# Side-chain replacements in an antibody Fv against an Enterococcus DUF3883 protein

The target was a DUF3883 domain-containing protein from Enterococcus, possibly a single domain of it.

Target sequence: MGEEIVVKYEKNRLANYPNLARNVKQVSLTDDSLGYDIRSYNEDGTERQIEVKSTSSLKSKKLEFYLSANELQRAKILPNYLLYRVFDVEESPEIVMIESPFSIEKIDEIDITPTNYFVQIKTD

Starting Fv: VH: QVQLKESGPGLVQPSQTLSLTCTVSGFSITFYGVNWVRQATGRGLEWMGGVNSDGKTSYNSALKSRLTITRDTSKSQVFLKMHSLQSEDTATYYCARGYVDDPDDEDNSGAWGQGTTVTVSS VL: DIQMTQSPASLSASLGETVTIECRASEDDDPVVAWYQQKPGKSPQLLIYNADKLETGVPSRFSGSGSGTQYSLKINSLQSEDVASYFCQHHSNSPRTFGGGTKLELK

The predicted pose of the binder on its target:
């Protein structure tokens, strides 16, 4: 699973801060309403809110992935959001980290294309 | 299989600069950190410093002024450069894979290289 | 930097004896503590991590304990292959430090 790979990656990244490293947690297993998958930390103890998007495909120059509407909404409002793209998840995983990809400063640098629509027609 | 191997000169003159290379296989240095540890003959172990998976370095304060650790992720190599060598720098130098002391992680081994002996002699 | 004071510096024991090696940290900074074994002519190998957890493949006659500033490594029923030097390692928010080591020999 790509989320388990990211948990281990984050613990290794925090190897100099073992008390932070031990608190890295896959929060999606216990509370999927949080809008992200992994709770991790910066070295100063501030939180990282990590969304994981994994693929079996090899690393490519374009970062392309799907988000649900709820995931996108959460990504726009979470204060410490990061997206980790995990390529080649079943063999030799590579992680590309993107800080705040949907922030005001970055939103014009990305293309977001809706793929599904919820339709509601009132008949009265 | 995780492997680390140190290489570099075995004999160096005082005041010169030591350059060592740690070549790894079986893991990515973008996923695990690497540490340098040395041991003078018949003495204890001294942690020198390391580079984490994200490229950030940390150093033993006693060595920091003359020590630089770098890496080349494309070659799976970590480098140690230490200036102003003296006879007390004679030691076996090891590189070792960084690990997190996490009871829930079975792949938490601290794999070590076999070491390379460096003698500082005038 | 946190100092680890390891004792004894050397130890002689007979096969089948139980031995204990101790390390004291100069302060309690909520560390992780590890123990390493180094056989003559070989690189160190991890035995115990997080004070009391055995690394994979380590015989159950080894055990670790401790918290705060006081940590111990215990070897029950000493075997000839246990002749080695043993080191504790302290790590919190950097840097890492080793104890001075204990050289274990057979009588």

Numbering ran sequentially along each chain. The site centred on a largely helical stretch from target I5 to N19, where basic and amide side chains lay among hydrophobic ones. All structures and effects came from prediction and may not reflect real binding.

## Heavy-chain F31Y, Y99M and V100S

Once heavy-chain F31Y, Y99M and V100S were introduced, the Fv became a much weaker predicted binder. F31 had rested against target I5, K8 and Y9, and V100 against target A15, which Y99 grazed. No reliable complex emerged, leaving the cause unresolved.

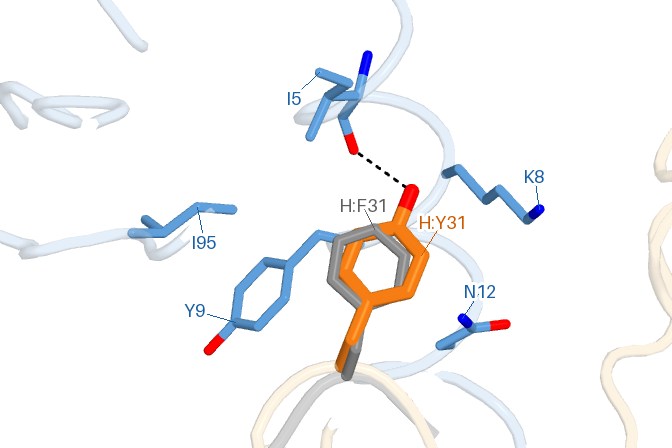
Heavy-chain F31Y is shown with the old side chain gray, the new one orange, and target I5, K8, Y9, N12 and I95 blue. The close-ups each come from a single predicted structure, whose polar contacts are dashed; the description keeps to bonds found in a majority of the models.

## Heavy-chain Y32S

Relative to the running best, heavy-chain Y32S weakened the predicted association. The tyrosine had hydrogen-bonded to target K8 and lain against K8 and N12. The candidate could not be placed confidently; serine was probably too short to substitute.

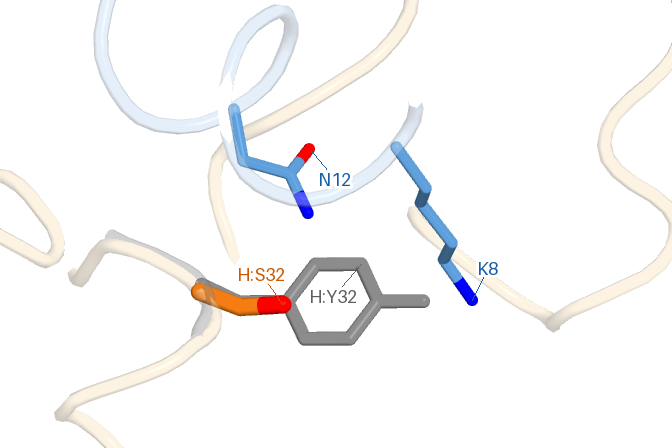
Heavy-chain Y32S is shown with target K8 and N12.

## Heavy-chain T30I with light-chain D29Y and S92N

Heavy-chain T30I with light-chain D29Y and S92N was expected to make binding much weaker. The original residues had only brushed target Y9, N19 and N16–P18, respectively. Those marginal contacts did not explain the loss of a dependable binding mode.

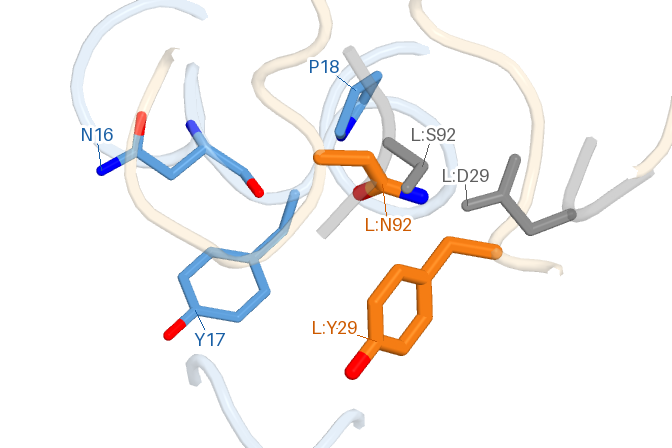
Light-chain S92N and D29Y are shown with target N16, Y17 and P18.

## Heavy-chain N52L with light-chain H91L and S92V

For this binder, heavy-chain N52L with light-chain H91L and S92V hindered predicted binding. All three put hydrophobic groups near polar target N16, possibly a mismatch, but the resulting geometry was uncertain.

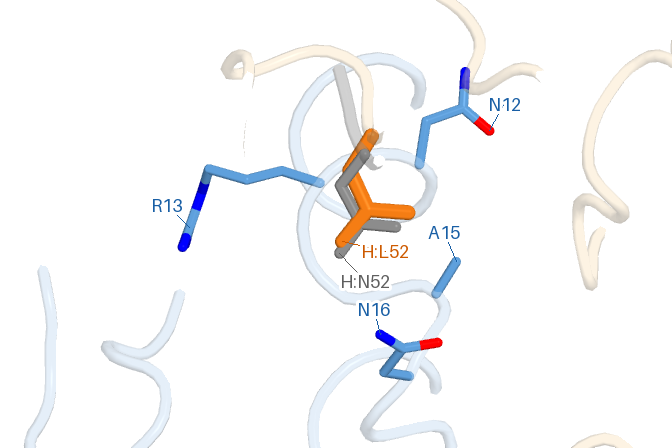
Heavy-chain N52L is shown with target N12, R13, A15 and N16.

## Light-chain H91L

When light-chain H91L alone was set against the running best, its computed binding was inferior. The histidine had contacted target N16 and P18, and its flat, polar ring may have suited them better than leucine. Again, no trustworthy arrangement was obtained.

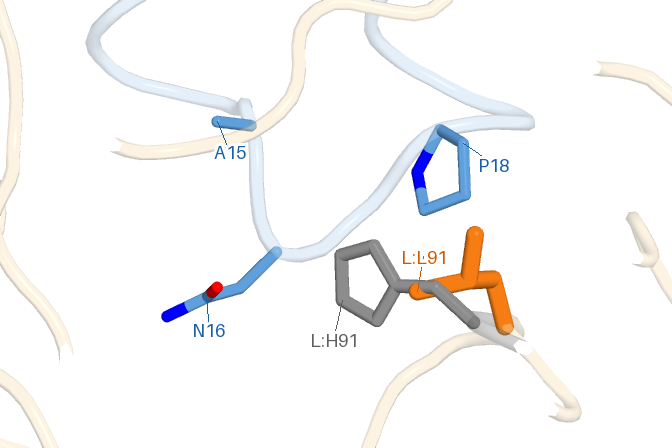
Light-chain H91L is shown with target A15, N16 and P18.

## Heavy-chain S58E

According to the prediction, heavy-chain S58E bound about as well as the running best. Glutamate kept the hydrogen bond to target N16 and added packing there, without evident benefit. The starting design remained the running best.

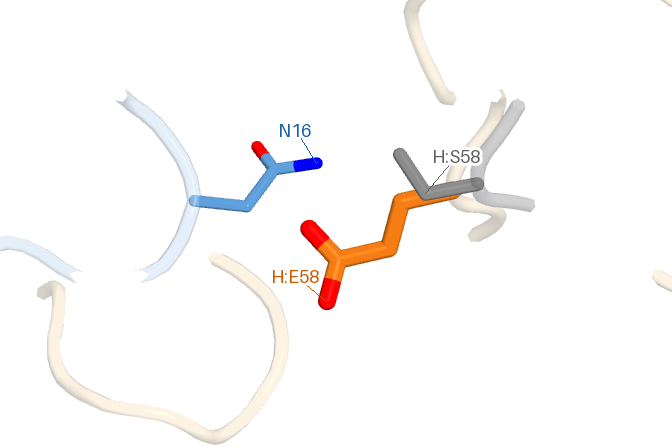
Heavy-chain S58E is shown with target N16.

## Heavy-chain D105N

Once heavy-chain D105N was introduced, predicted binding was neither tighter nor weaker. Removing the charge ended a salt bridge to target K8, which was apparently dispensable, perhaps because heavy-chain D107 also paired with that lysine.

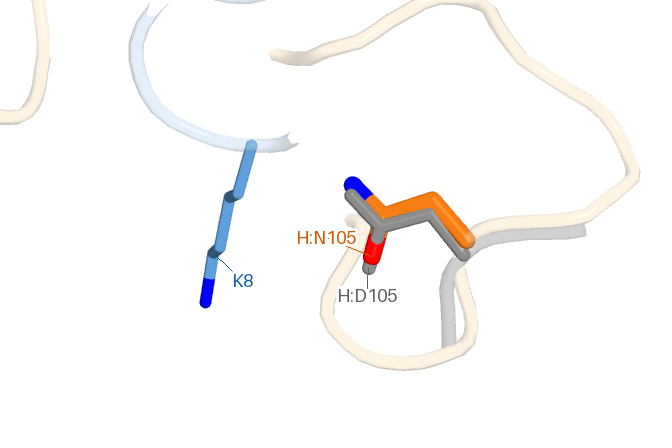
Heavy-chain D105N is shown with target K8.

## Heavy-chain F31I

Relative to the running best, heavy-chain F31I strengthened the predicted association and was carried forward. Isoleucine in CDR-H1 retained the contacts with target I5, K8 and Y9 and reached I95. Heavy-chain T30 and S53 gained hydrogen bonds to the target backbone at P93 and Y9, respectively. The compact, branched side chain probably let the loops seat more closely.

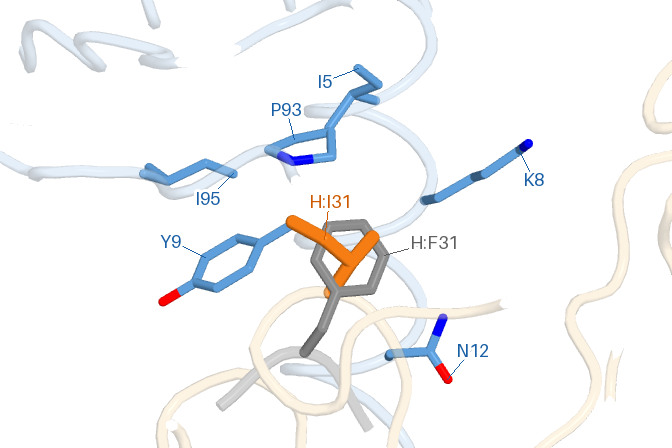
Heavy-chain F31I is shown with target I5, K8, Y9, N12, P93 and I95.

## Heavy-chain I31M and N52Q with light-chain N93S

Heavy-chain I31M and N52Q with light-chain N93S were expected to make binding much weaker. Methionine lost target I95, glutamine lost a hydrogen bond to the target R13 backbone, and heavy-chain T30 released target P93. Serine's new packing on target Y17 evidently did not compensate.

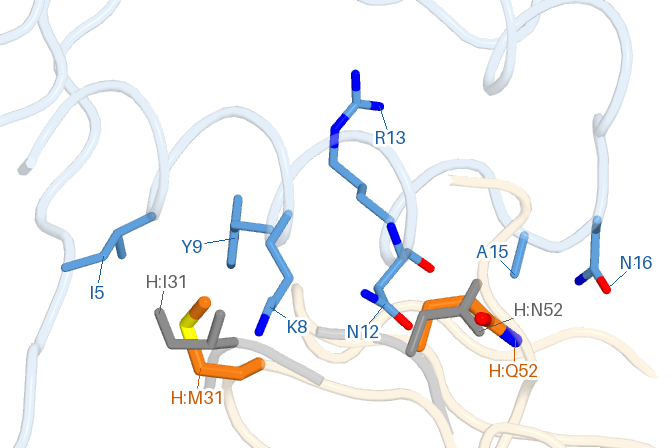
Heavy-chain I31M and N52Q are shown with target I5, K8, Y9, N12, R13, A15 and N16.

## Heavy-chain S28A with light-chain V32Y and S92G

For this binder, heavy-chain S28A with light-chain V32Y and S92G helped predicted binding, and all three were kept. Valine in CDR-L1 had contacted only target P18; tyrosine covered P18 and N19 and hydrogen-bonded to N19 and R22. Its ring and hydroxyl plausibly suited this mixed surface, although it was not tested alone. The alanine and glycine made only glancing contacts.

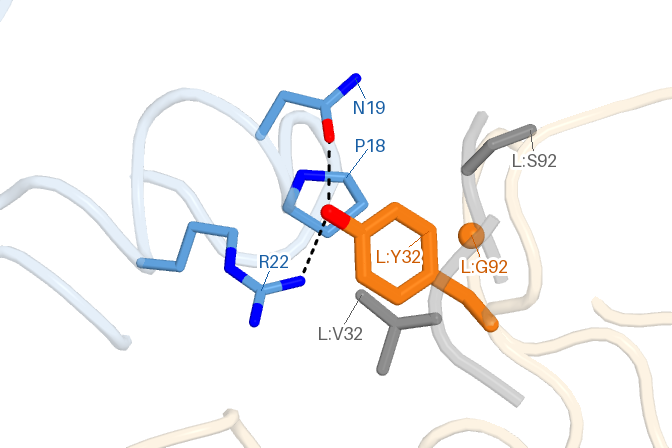
Light-chain V32Y and S92G are shown with target P18, N19 and R22.

## Heavy-chain I31F

Set against the running best, the heavy-chain I31F reversion was far inferior in computed binding. Isoleucine had nestled among target I5, K8, Y9, P93 and I95. Phenylalanine yielded no credible complex, suggesting that its ring fitted this closer arrangement poorly.

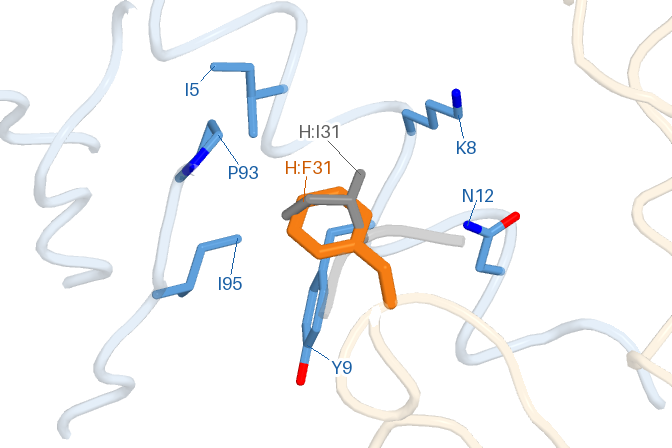
Heavy-chain I31F is shown with target I5, K8, Y9, N12, P93 and I95.

## Heavy-chain G33A with light-chain S94A and R96K

According to the prediction, heavy-chain G33A with light-chain S94A and R96K bound better and became the running best. Lysine in CDR-L3 kept arginine's hydrogen bond to target N16 and added one to the A15 backbone, while heavy-chain S58 regained its bond to N16. A33 preserved a backbone bond to target N12, and A94 grazed target N16. Individual contributions could not be separated.

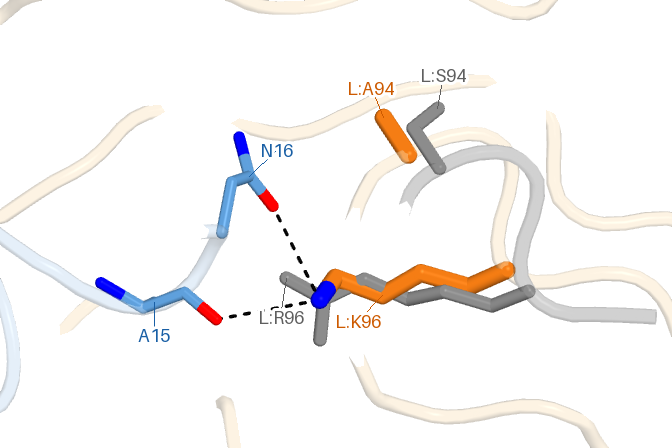
Light-chain R96K and S94A are shown with target A15 and N16.

## Heavy-chain T30S and G98F with light-chain D30N

Once heavy-chain T30S and G98F and light-chain D30N were introduced, predicted binding was essentially unchanged. Serine's hydroxyl maintained the bond to the target P93 backbone, F98 made no lasting contact, and N30 gave up the bond to target N19. None was retained.

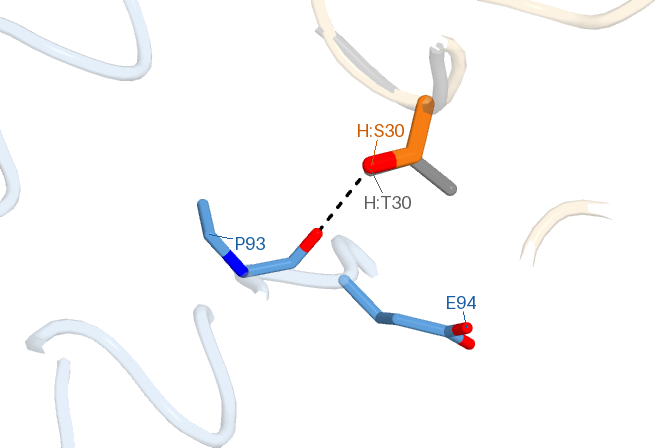
Heavy-chain T30S is shown with target P93 and E94.

## Heavy-chain D105E with light-chain Y32N and K96H

Relative to the running best, heavy-chain D105E with light-chain Y32N and K96H did not appreciably alter the predicted association, and the candidate was set aside. Asparagine still hydrogen-bonded to target N19 and R22, suggesting that a ring was not essential. Histidine held target N16 but not A15, and glutamate formed a salt bridge with target K8.

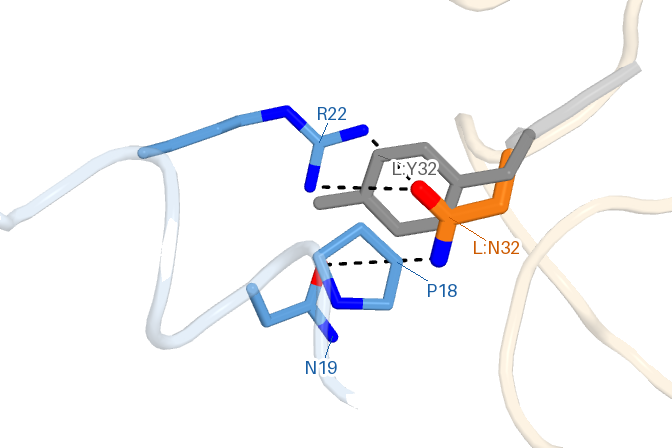
Light-chain Y32N is shown with target P18, N19 and R22.

## Heavy-chain A28T and V100W with light-chain G92V

Heavy-chain A28T and V100W with light-chain G92V were expected to make binding weaker. Tryptophan in CDR-H3 kept target K11 and N12 but lost A15, while T28 and V92 stayed peripheral. Hydrogen bonds from heavy-chain D101 to target K11 and light-chain K96 to target A15 disappeared, possibly because added bulk displaced the loops.

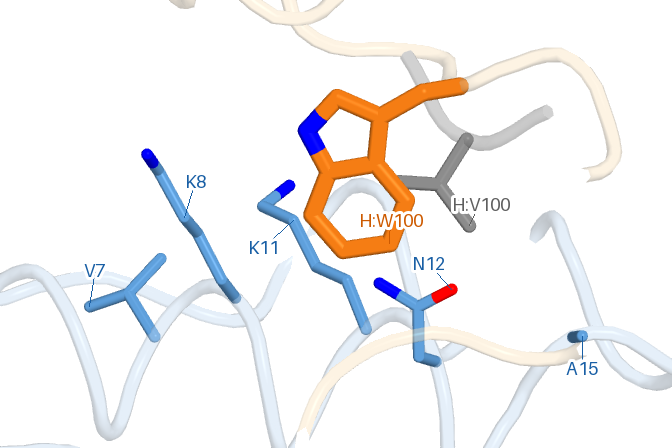
Heavy-chain V100W is shown with target V7, K8, K11, N12 and A15.

## Heavy-chain T30S with light-chain D30N and G92Y

For this binder, heavy-chain T30S with light-chain D30N and G92Y hindered predicted binding. The new tyrosine pressed against target A15 and P18, but light-chain Y32 lost target N19 and heavy-chain S58 lost its bond to target N16. T30S and D30N had appeared together in a neutral candidate, making G92Y the likeliest cause.

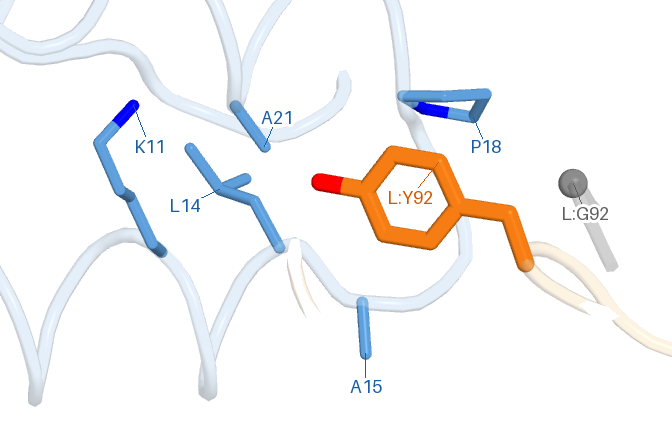
Light-chain G92Y is shown with target K11, L14, A15, P18 and A21.

## Heavy-chain G98F and V100L with light-chain D30N

Set against the running best, heavy-chain G98F and V100L with light-chain D30N gave indistinguishable computed binding and were not adopted. Leucine contacted target K11 and N12 but not A15, so that contact appeared expendable. F98 and N30 held no stable contacts, while heavy-chain D101 gained a salt bridge to target R22.

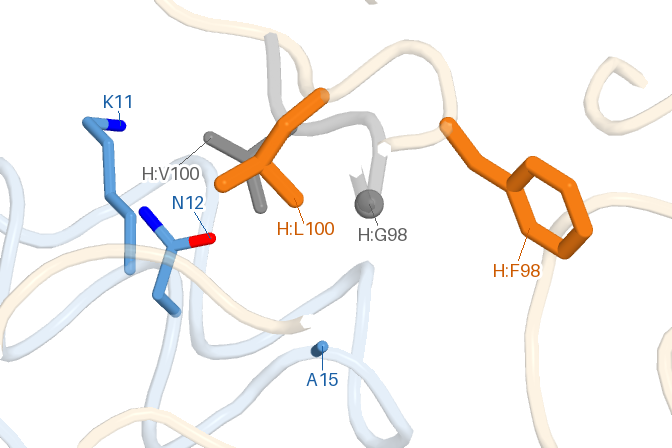
Heavy-chain V100L and G98F are shown with target K11, N12 and A15.

## The final design and the target's preferences

The best design carried heavy-chain S28A, F31I and G33A and light-chain V32Y, S92G, S94A and R96K. It was predicted to bind far better than the start, with a confidently modelled interface.

Final Fv: VH: QVQLKESGPGLVQPSQTLSLTCTVSGFAITIYAVNWVRQATGRGLEWMGGVNSDGKTSYNSALKSRLTITRDTSKSQVFLKMHSLQSEDTATYYCARGYVDDPDDEDNSGAWGQGTTVTVSS VL: DIQMTQSPASLSASLGETVTIECRASEDDDPYVAWYQQKPGKSPQLLIYNADKLETGVPSRFSGSGSGTQYSLKINSLQSEDVASYFCQHHGNAPKTFGGGTKLELK

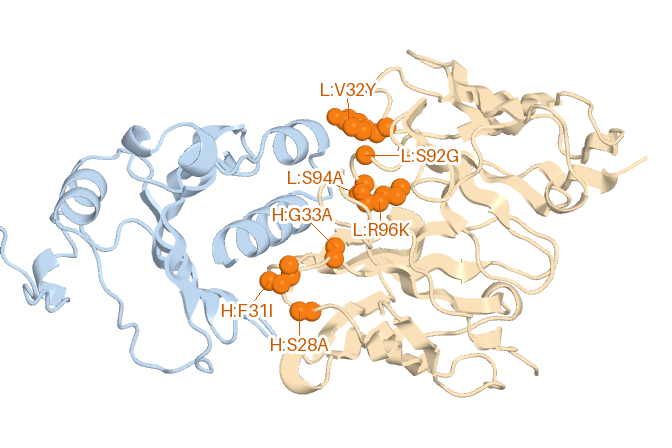
The final complex is shown with the target pale blue, the binder pale orange and the changed side chains as orange spheres.

The predictions most clearly favored a compact, branched hydrophobic residue at heavy-chain 31, with isoleucine filling the patch formed by target I5, K8, Y9, P93 and I95. Around it, they favored small polar residues at heavy-chain 30, 52 and 53 that bonded to the target backbone, tyrosine at heavy-chain 32, and a medium aliphatic residue at heavy-chain 100 against target K11 and N12.

On the light chain, they favored a hydrogen-bonding residue at 32 for target N19 and R22, and a donor such as lysine at 96 for target N16. Glycine at light-chain 92 appeared preferable to larger residues, though this was never tested alone. The salt bridge from heavy-chain 105 offered little. The predictions argued against aromatic rings at heavy-chain 31, serine at heavy-chain 32, leucine at light-chain 91 and, less certainly, tryptophan at heavy-chain 100.